# A nanobody against a Deinococcus phage-related protein

The target was a phage-related protein from Deinococcus, possibly a single domain of it.

Target sequence: MSFRLHLARLPDRLDTPRPLLIDDFLAMAHAGKQTCLRAVVEMCADLHENGMASRYIKHLGGPLYELKKRASDGGARVYFFRYGQDFVLVHAECKTQDQADQHLLYEALNVIEALEGHQPVLETRR

The binder was a nanobody (VHH) of 114 residues, with three variable loops, CDR1 to CDR3.

Starting sequence: QVQLVETGGGLVQPGGSLRLSCTASGFTFSFLFMTWYRQAPGKQRELVAVILYIDGSTNYTDSVRGRFTISRDNTKNMVYLQMNSLKPEDTAVYYCNVAGGDSWGQGTQVTVSS

Co-folded model of the target and the binder:
């Protein structure tokens, strides 16, 4: 059985809010990070199929997790958290260094806090 | 394996419109992104638009925002690109793909000239 994936948005985005992840995807595509994009797709598919049994998972602390896989373009990462039986994907990046982008981690924590109050969570289909 | 067929290109005057279609076949797509790219002669292939297959969320490169609209048919593996207010700078071969895909169709030529 597969697991539902949601795509996070910030609650105070403008009149047509879109998932944070789609902006990250556009940025990686503009930078020519095609092997990172493929890795992100592969990791999300694995999370969808296997849930917390996914081989790409690393726990970052508190409610925050990452999917991590090395690609030719760099270290592909997807930041996510659990939401009941489901998962919420927040950000992705293609890193050439080992450190996570602190801005992206901060935004992921803000999404978690907003969901505990109120939430705009995008449902994914299986 | 995924096979991609782009159609709808042609010759059009500046300010005109075209609607491109992308048919994908070979298997059921997941929740992931469908994209349009373009390549002008002598230039690298560049992203134009992206649509999230599941919910229809979209994004665009700045040079086409407000002029191009990407859309999908939820019941078929079809994606469209409506191109309005076309400029000579939009002249290129247009390709669709799944995000991160390594297989490309033949593309469809769009030529904008007076």
């Amino acid at each position: 059985m597969s697991f539902r994936l949601h795509l996070a948005r910030l609650p105070d985005r403008l009149d047509t809010p879109r998932p944070l992840l789609i902006d990250d995807f556009l940025a990686m595509a503009h930078a020519g990070k095609q092997t990172c994009l493929r890795a992100v797709v592969e990791m999300c598919a694995d999370l969808h199929e296997n849930g917390m049994a996914s081989r790409y998972i690393k726990h970052l602390g508190g409610p925050l997790y990452e999917l991590k896989k090395r690609a030719s373009d760099g270290g592909a990462r997807v930041y996510f958290f659990r939401y009941g039986q489901d998962f919420v994907l927040v950000h992705a990046e293609c890193k050439t260094q080992d450190q996570a982008d602190q801005h992206l981690l901060y935004e992921a924590l803000n999404v978690i806090e907003a969901l505990e109050g109120h939430q705009p969570v995008l449902e994914t289909r299986r | 394996q995924v096979q991609l067929v782009e159609t709808g290109g042609g010759l059009v005057q500046p300010g005109g419109s075209l609607r491109l279609s992308c048919t994908a076949s070979g298997f059921t797509f997941s929740f992931l992104f469908m994209t349009w790219y373009r390549q002008a002669p002598g230039k690298q292939r560049e992203l134009v638009a992206v649509i999230l297959y599941i919910d229809g969320s979209t994004n665009y490169t700045d040079s086409v925002r407000g002029r191009f609209t990407i859309s999908r048919d939820n019941t078929k593996n079809m994606v469209y690109l409506q191109m309005n207010s076309l400029k000579p700078e939009d002249t290129a071969v247009y390709y669709c793909n799944v995000a991160g895909g390594d297989s490309w169709g033949q593309g469809t030529q769009v030529t904008v000239s007076s």

The site on the target was a largely hydrophobic helical face running from L21 to H48, bordered by strand residues L5 and L7 and loop residues R18 and P19. Numbering is sequential along each chain and follows no antibody scheme.

Every structure and binding effect described here was computed, not measured. Each mutant carried changes to the binder and was compared with the parent sequence, meaning the best design up to that point.

## CDR2 and the target's strands

With L52F and I54L, the predicted hold of the binder on the target tightened greatly. The starting design had no reliable placement, whereas this mutant settled with F52 against target L7 and L54 against target L5 and H48. The larger ring and differently branched side chain probably fitted this greasy edge better, although their contributions could not be separated. The mutant became the parent sequence.

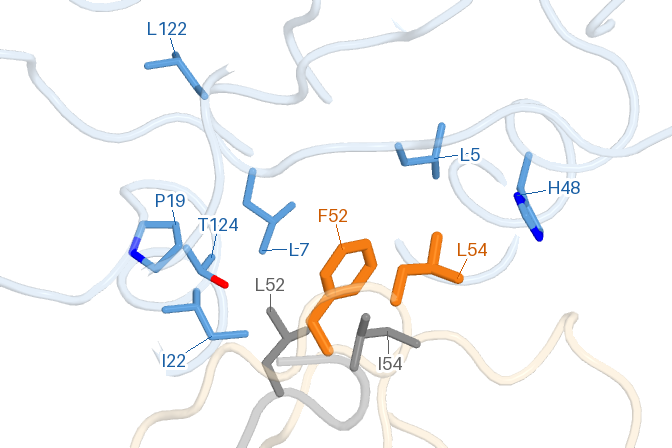
Binder changes I54L and L52F near target L5, L7 and H48, with old side chains gray, new ones orange and target residues blue. These views use one predicted model apiece and draw its polar contacts as dashes; the text goes by what most predictions agree on, which may be fewer bonds.

## CDR1 and the helical face

The combination F33L, D55E and G100K was predicted to be strongly affinity-reducing. In the parent, F33 lay against target L21, I22, F25 and V41, while D55 and G100 only grazed the target. The mutant had no dependable pose. Leucine may have underfilled the hydrophobic patch, and lysine may have been repelled by target R38.

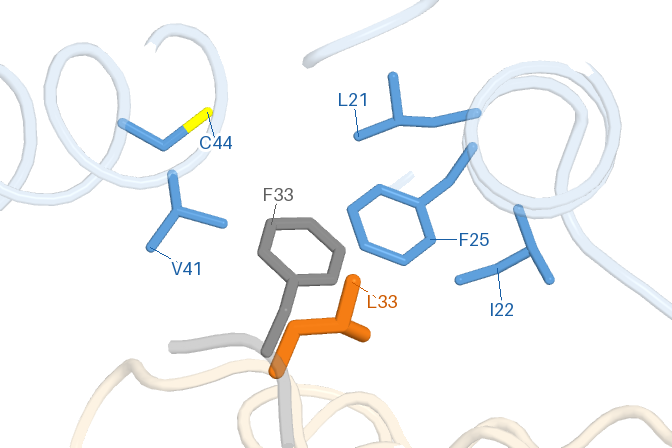
Binder change F33L with target L21, I22, F25 and V41.

For the F33L and T58L mutant, the modelled interface bound far worse. T58 had only brushed target R18 and I22, so the ring at 33 was the likelier loss. As before, no convincing complex formed, though F33L was never tested alone.

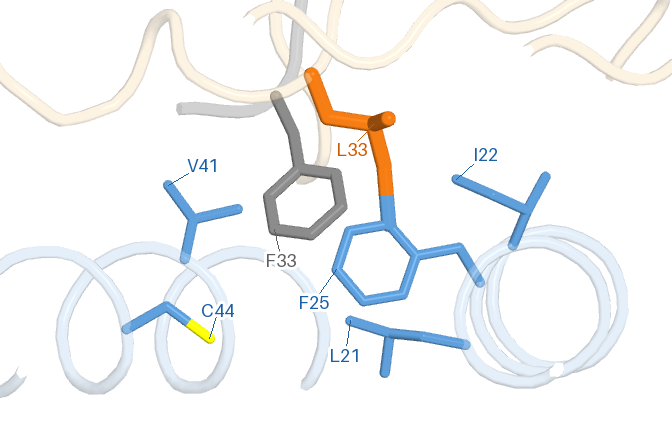
Binder change F33L among target L21, I22, F25, V41 and C44.

Together, F33Y, S57R and D102G lowered predicted affinity sharply. The binder's placement became uncertain, with several plausible causes. Tyrosine brought a hydroxyl to the hydrophobic patch, arginine replaced a small serine resting on target P19, and glycine removed the salt bridge between D102 and target R38.

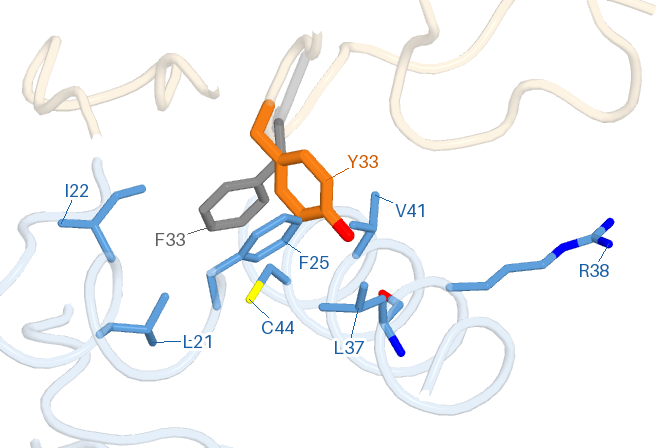
Binder change F33Y, laid onto the parent's pose, near target L21, I22, F25 and V41.

With F29L, L32N and S57R, the computed hold loosened greatly. F29 had made no lasting contact, but L32 had rested on target C44, A45 and H48. Polar asparagine probably suited that surface poorly, and arginine may have crowded target P19. No clear pose remained.

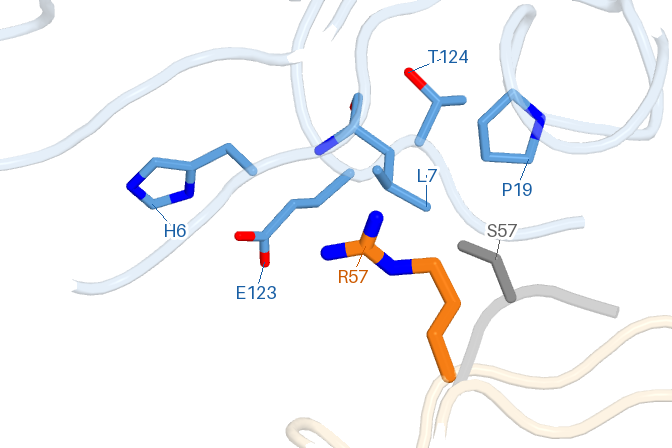
Binder change S57R near target H6, L7 and P19.

## CDR2 and its surroundings

The pair V50A and G100E was strongly affinity-reducing in the prediction, and left the binding position unresolved. V50 had leaned on target I22 and F25, where alanine would probably leave a gap. Replacing G100 also took away glycine's backbone freedom beside target Q34, L37 and R38.

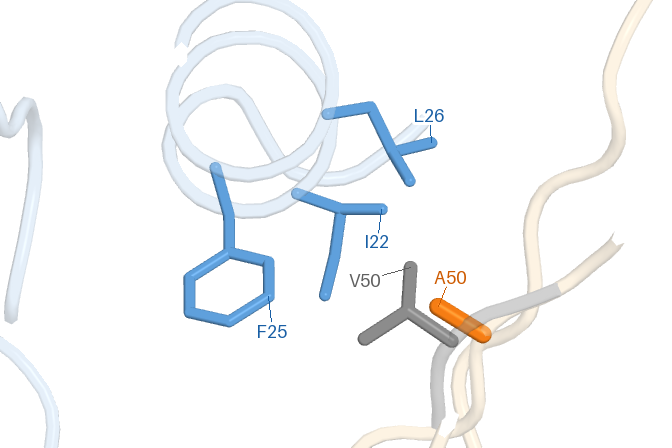
Binder change V50A with target I22, F25 and L26.

The F52I, L54Y and S57N mutant was expected to bind far worse. It altered the residues facing target L7, L5 and H48, and P19, and could not be placed reliably. Isoleucine offered less surface than phenylalanine, while tyrosine and asparagine may have been too bulky for their positions.

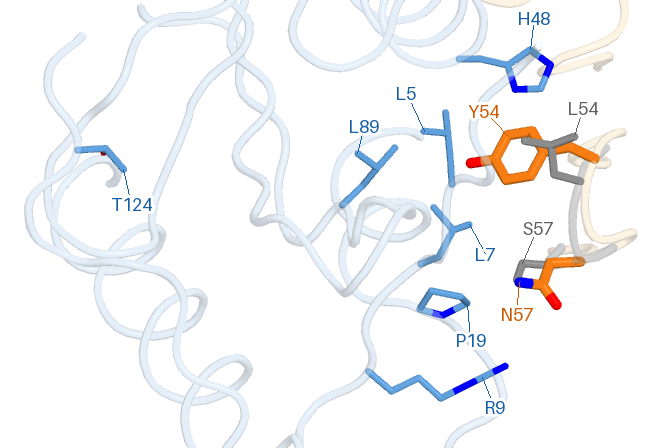
Binder changes L54Y and S57N near target L5, L7, P19 and H48.

Combining F52L, Y53I and L54I lowered predicted affinity greatly. This restored the starting residues at 52 and 54, yet a pose survived. L52 still met target L7 and I54 met target L5, but I54 fell short of target H48. Position 53 had no steady contact before or after.

Elsewhere, binder F31 gained contact with target L5 and C44, while binder L32 left target C44 and H48, and binder N59 lost its hydrogen bond to the backbone of target I22. The side chains at 52 and 54 therefore seemed to influence how neighbouring residues sat.

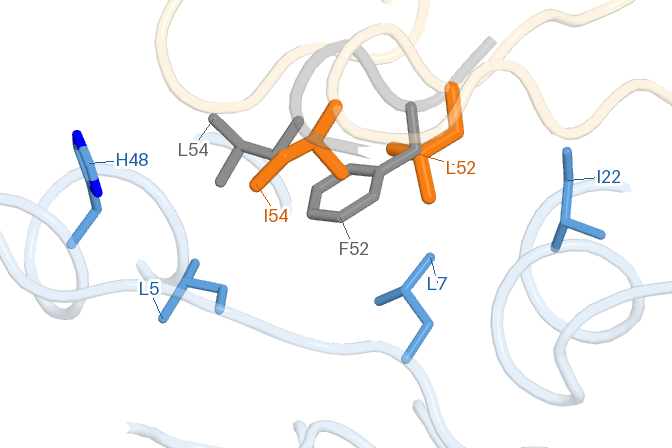
Binder changes F52L and L54I with target L5, L7, I22 and H48.

With L32H, F52M and L54K, the modelled hold weakened greatly, and no trustworthy pose emerged. Both leucines had touched target H48, and their replacements were polar or charged, probably a poor match for the adjoining hydrophobic surface. Methionine also gave up the flat ring that had faced target L7.

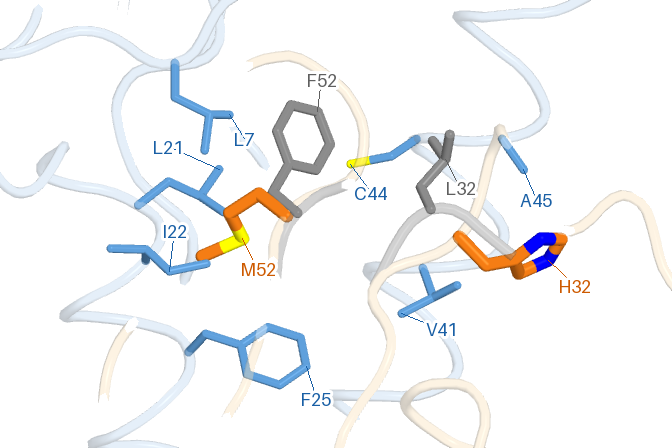
Binder changes F52M and L32H, laid onto the parent's pose, near target L7, C44 and A45.

## CDR3 and the rim of the site

The changes D55T, G100T and D102T were predicted to be strongly affinity-reducing. D55 had barely reached target L7 and R126, and G100 was similarly peripheral, but D102 had paired with target R38. Losing that charge pair, or stiffening CDR3 with branched threonines, could explain why the binder no longer found a definite position.

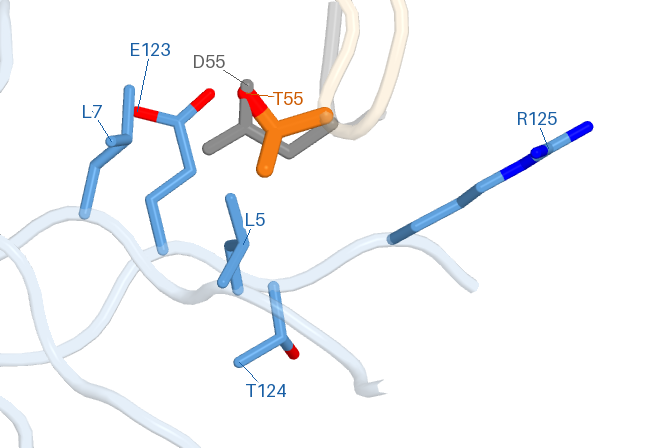
Binder change D55T near target L5, L7 and R125.

For the F31K and A99I mutant, the computed interface bound worse. Neither residue at 31 made steady contact. A99 had touched target F25, and isoleucine reached further, to target L37 and V41. However, binder F33 lost target I22 and V41, and binder Y37 lost its hydrogen bond to target Q34.

Binder F33 now met target L7, and binder F52 met target L5. The bulkier residue at 99 may thus have nudged the binder toward the strands, gaining local contact at the expense of central packing.

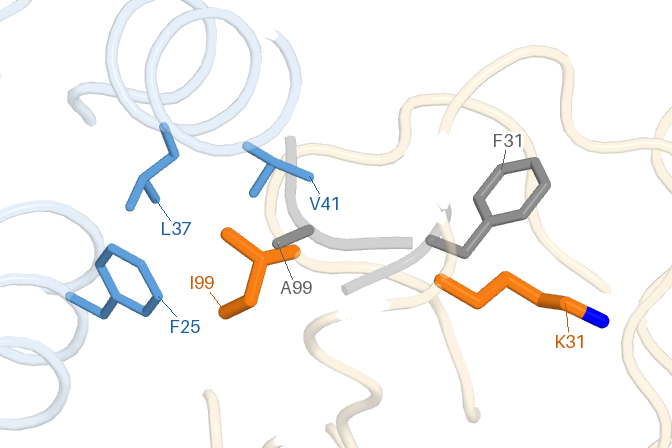
Binder changes A99I and F31K, with target F25, L37 and V41.

Introducing L54V, S57E and N59D cut predicted affinity sharply and left no credible pose. N59 had lain against target R18, I22 and L26, hydrogen bonding to target D23 and the backbone of I22. Aspartate lacks the amide's hydrogen bond donor and would probably repel D23. Valine also shortened the reach toward target H48, and glutamate added charge beside target P19.

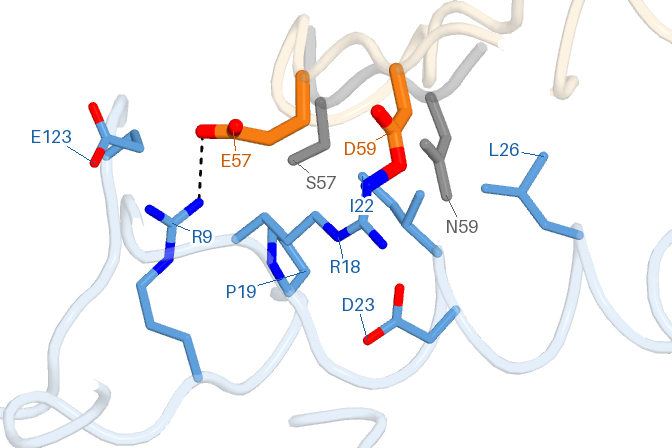
Binder changes N59D and S57E near target R18, P19, I22 and D23.

With F29V, Y53I and D102E, the predicted hold tightened. E102 kept the salt bridge to target R38 and also lay against that residue, plausibly thanks to its extra methylene group. V29 lightly touched target A45, whereas F29 had made no steady contact, and position 53 still had no regular partner. No single change could be credited. All were carried forward in the new parent sequence.

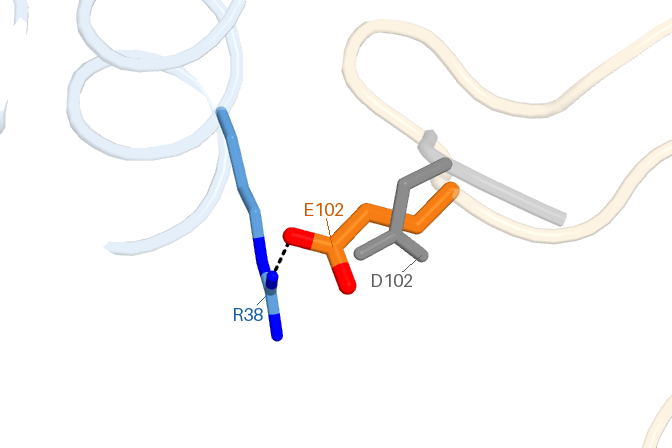
Binder change D102E with target R38.

## Around target I22 and F25

The pair F33R and S57T was strongly affinity-reducing in the model, with no well-defined complex. Arginine put a charge where phenylalanine had covered target L21, I22, F25 and V41, probably a costly exchange. Threonine beside target P19 was the milder change.

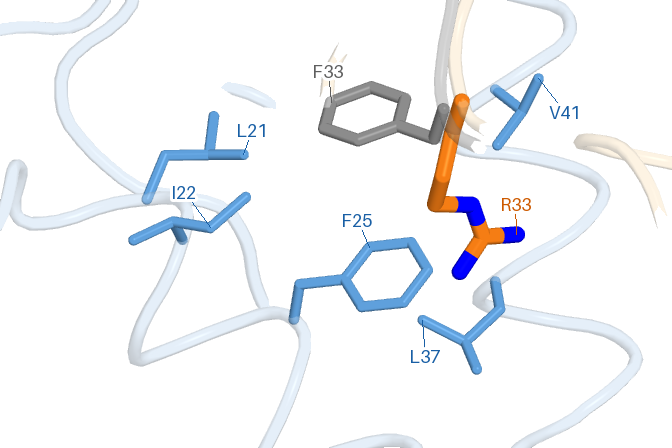
Binder change F33R, laid onto the parent's pose, near target L21, I22, F25 and V41.

The F33W, N59K and G100Q mutant was predicted to bind far worse and had no settled orientation. Tryptophan kept an aromatic ring but may have been too large for the patch. In this parent, N59 also hydrogen bonded to target R18, which lysine would tend to repel. Glutamine added bulk near target Q34 and R38.

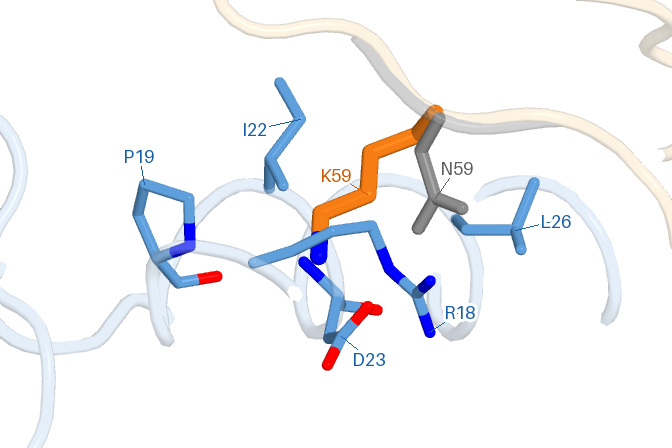
Binder change N59K, laid onto the parent's pose, near target R18, I22 and D23.

Together, L32M and A99F lowered computed affinity greatly. Both changes preserved hydrophobic character, yet the pose was lost. As with isoleucine earlier, phenylalanine at 99 may have overfilled the space beside target F25, while methionine may have fitted target C44, A45 and H48 less snugly than leucine.

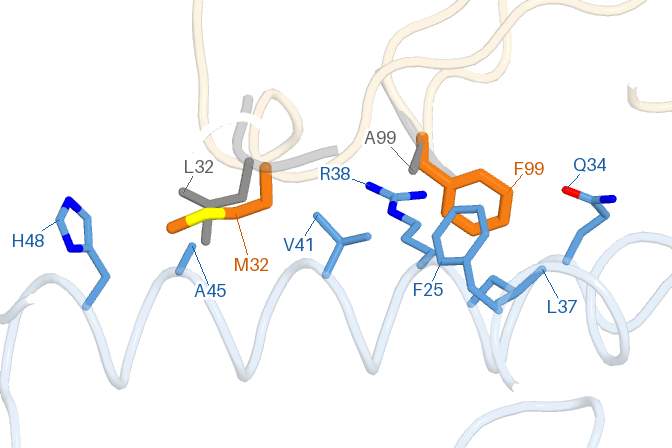
Binder changes L32M and A99F near target F25, V41, A45 and H48.

With F33Y, V50E and N59F, the expected hold loosened greatly, and the binder could not be positioned with confidence. The changes probably mismatched the surface in opposite ways. A hydroxyl and a carboxylate faced hydrophobic target I22 and F25, while phenylalanine at 59 could make none of asparagine's side-chain hydrogen bonds.

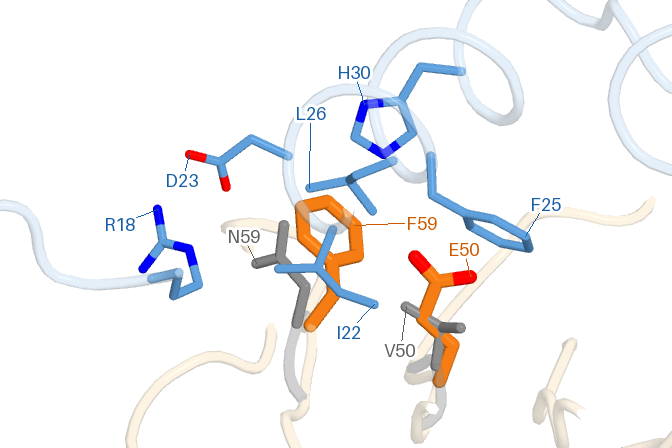
Binder changes N59F and V50E, laid onto the parent's pose, near target R18, I22, D23 and F25.

The combination F52L and G100E was predicted to be strongly affinity-reducing, again without a reliable pose. Leucine offered target L7 less surface than the ring had. Glutamate might have been expected to suit nearby target R38, but any such benefit did not rescue the mutant.

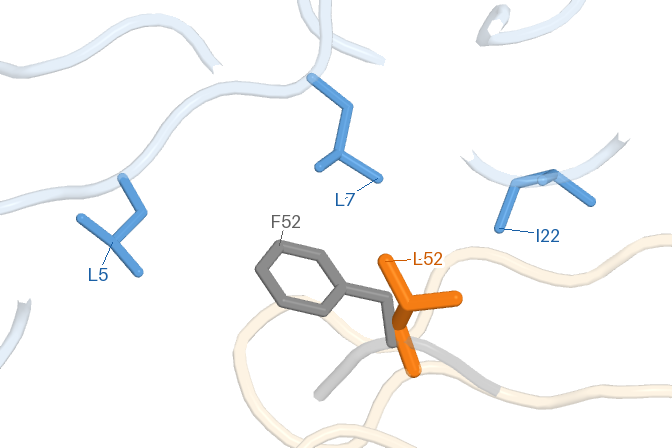
Binder change F52L with target L5, L7 and I22.

For the F33V, A99S and G100S mutant, the modelled interface bound far worse, and its arrangement was uncertain. Valine was probably too short to span the patch that F33 had covered. The serines added polarity against target F25 and reduced backbone freedom near target Q34 and R38.

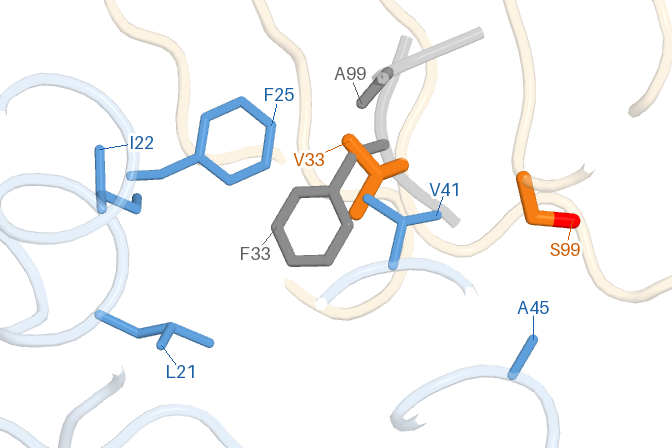
Binder changes F33V and A99S near target L21, I22, F25 and V41.

## The resulting design

The best design carried F29V, L52F, Y53I, I54L and D102E. It was predicted to bind far better than the starting sequence, although its interface was modelled with only moderate confidence.

Final sequence: QVQLVETGGGLVQPGGSLRLSCTASGFTVSFLFMTWYRQAPGKQRELVAVIFILDGSTNYTDSVRGRFTISRDNTKNMVYLQMNSLKPEDTAVYYCNVAGGESWGQGTQVTVSS

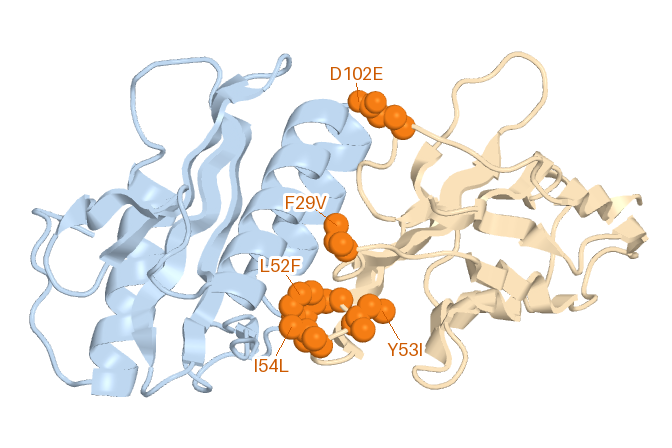
The whole final complex, with the target pale blue, the binder pale orange and side chains that differ from the start as orange spheres.

## What the target wants from a binder

The predictions favored closely fitted hydrophobic side chains at the centre. Binder F33 covered target L21, I22, F25 and V41, with binder T35, L47, V50 and a small A99 gathered around target F25. Toward the strands, they favored binder F52 against target L7, L54 against target L5 and H48, and L32 against target C44, A45 and H48.

At the rim, they favored matched polar groups: an asparagine at binder position 59 for target R18, D23 and the I22 backbone, and an acid at 102, glutamate in the best design, for target R38. Framework residues Y37 and T61 hydrogen bonded to target Q34 and H30, although binder R65 remained close to the like charge of target R18.

The predictions argued against replacing F33, shrinking F52, putting polar groups at 32, 50 or 54, enlarging S57 or A99, giving G100 a side chain, and removing the amide at 59 or the acid at 102. Because changes always came in groups, these preferences are inferences, strongest where different mutants agreed, as at positions 33 and 52.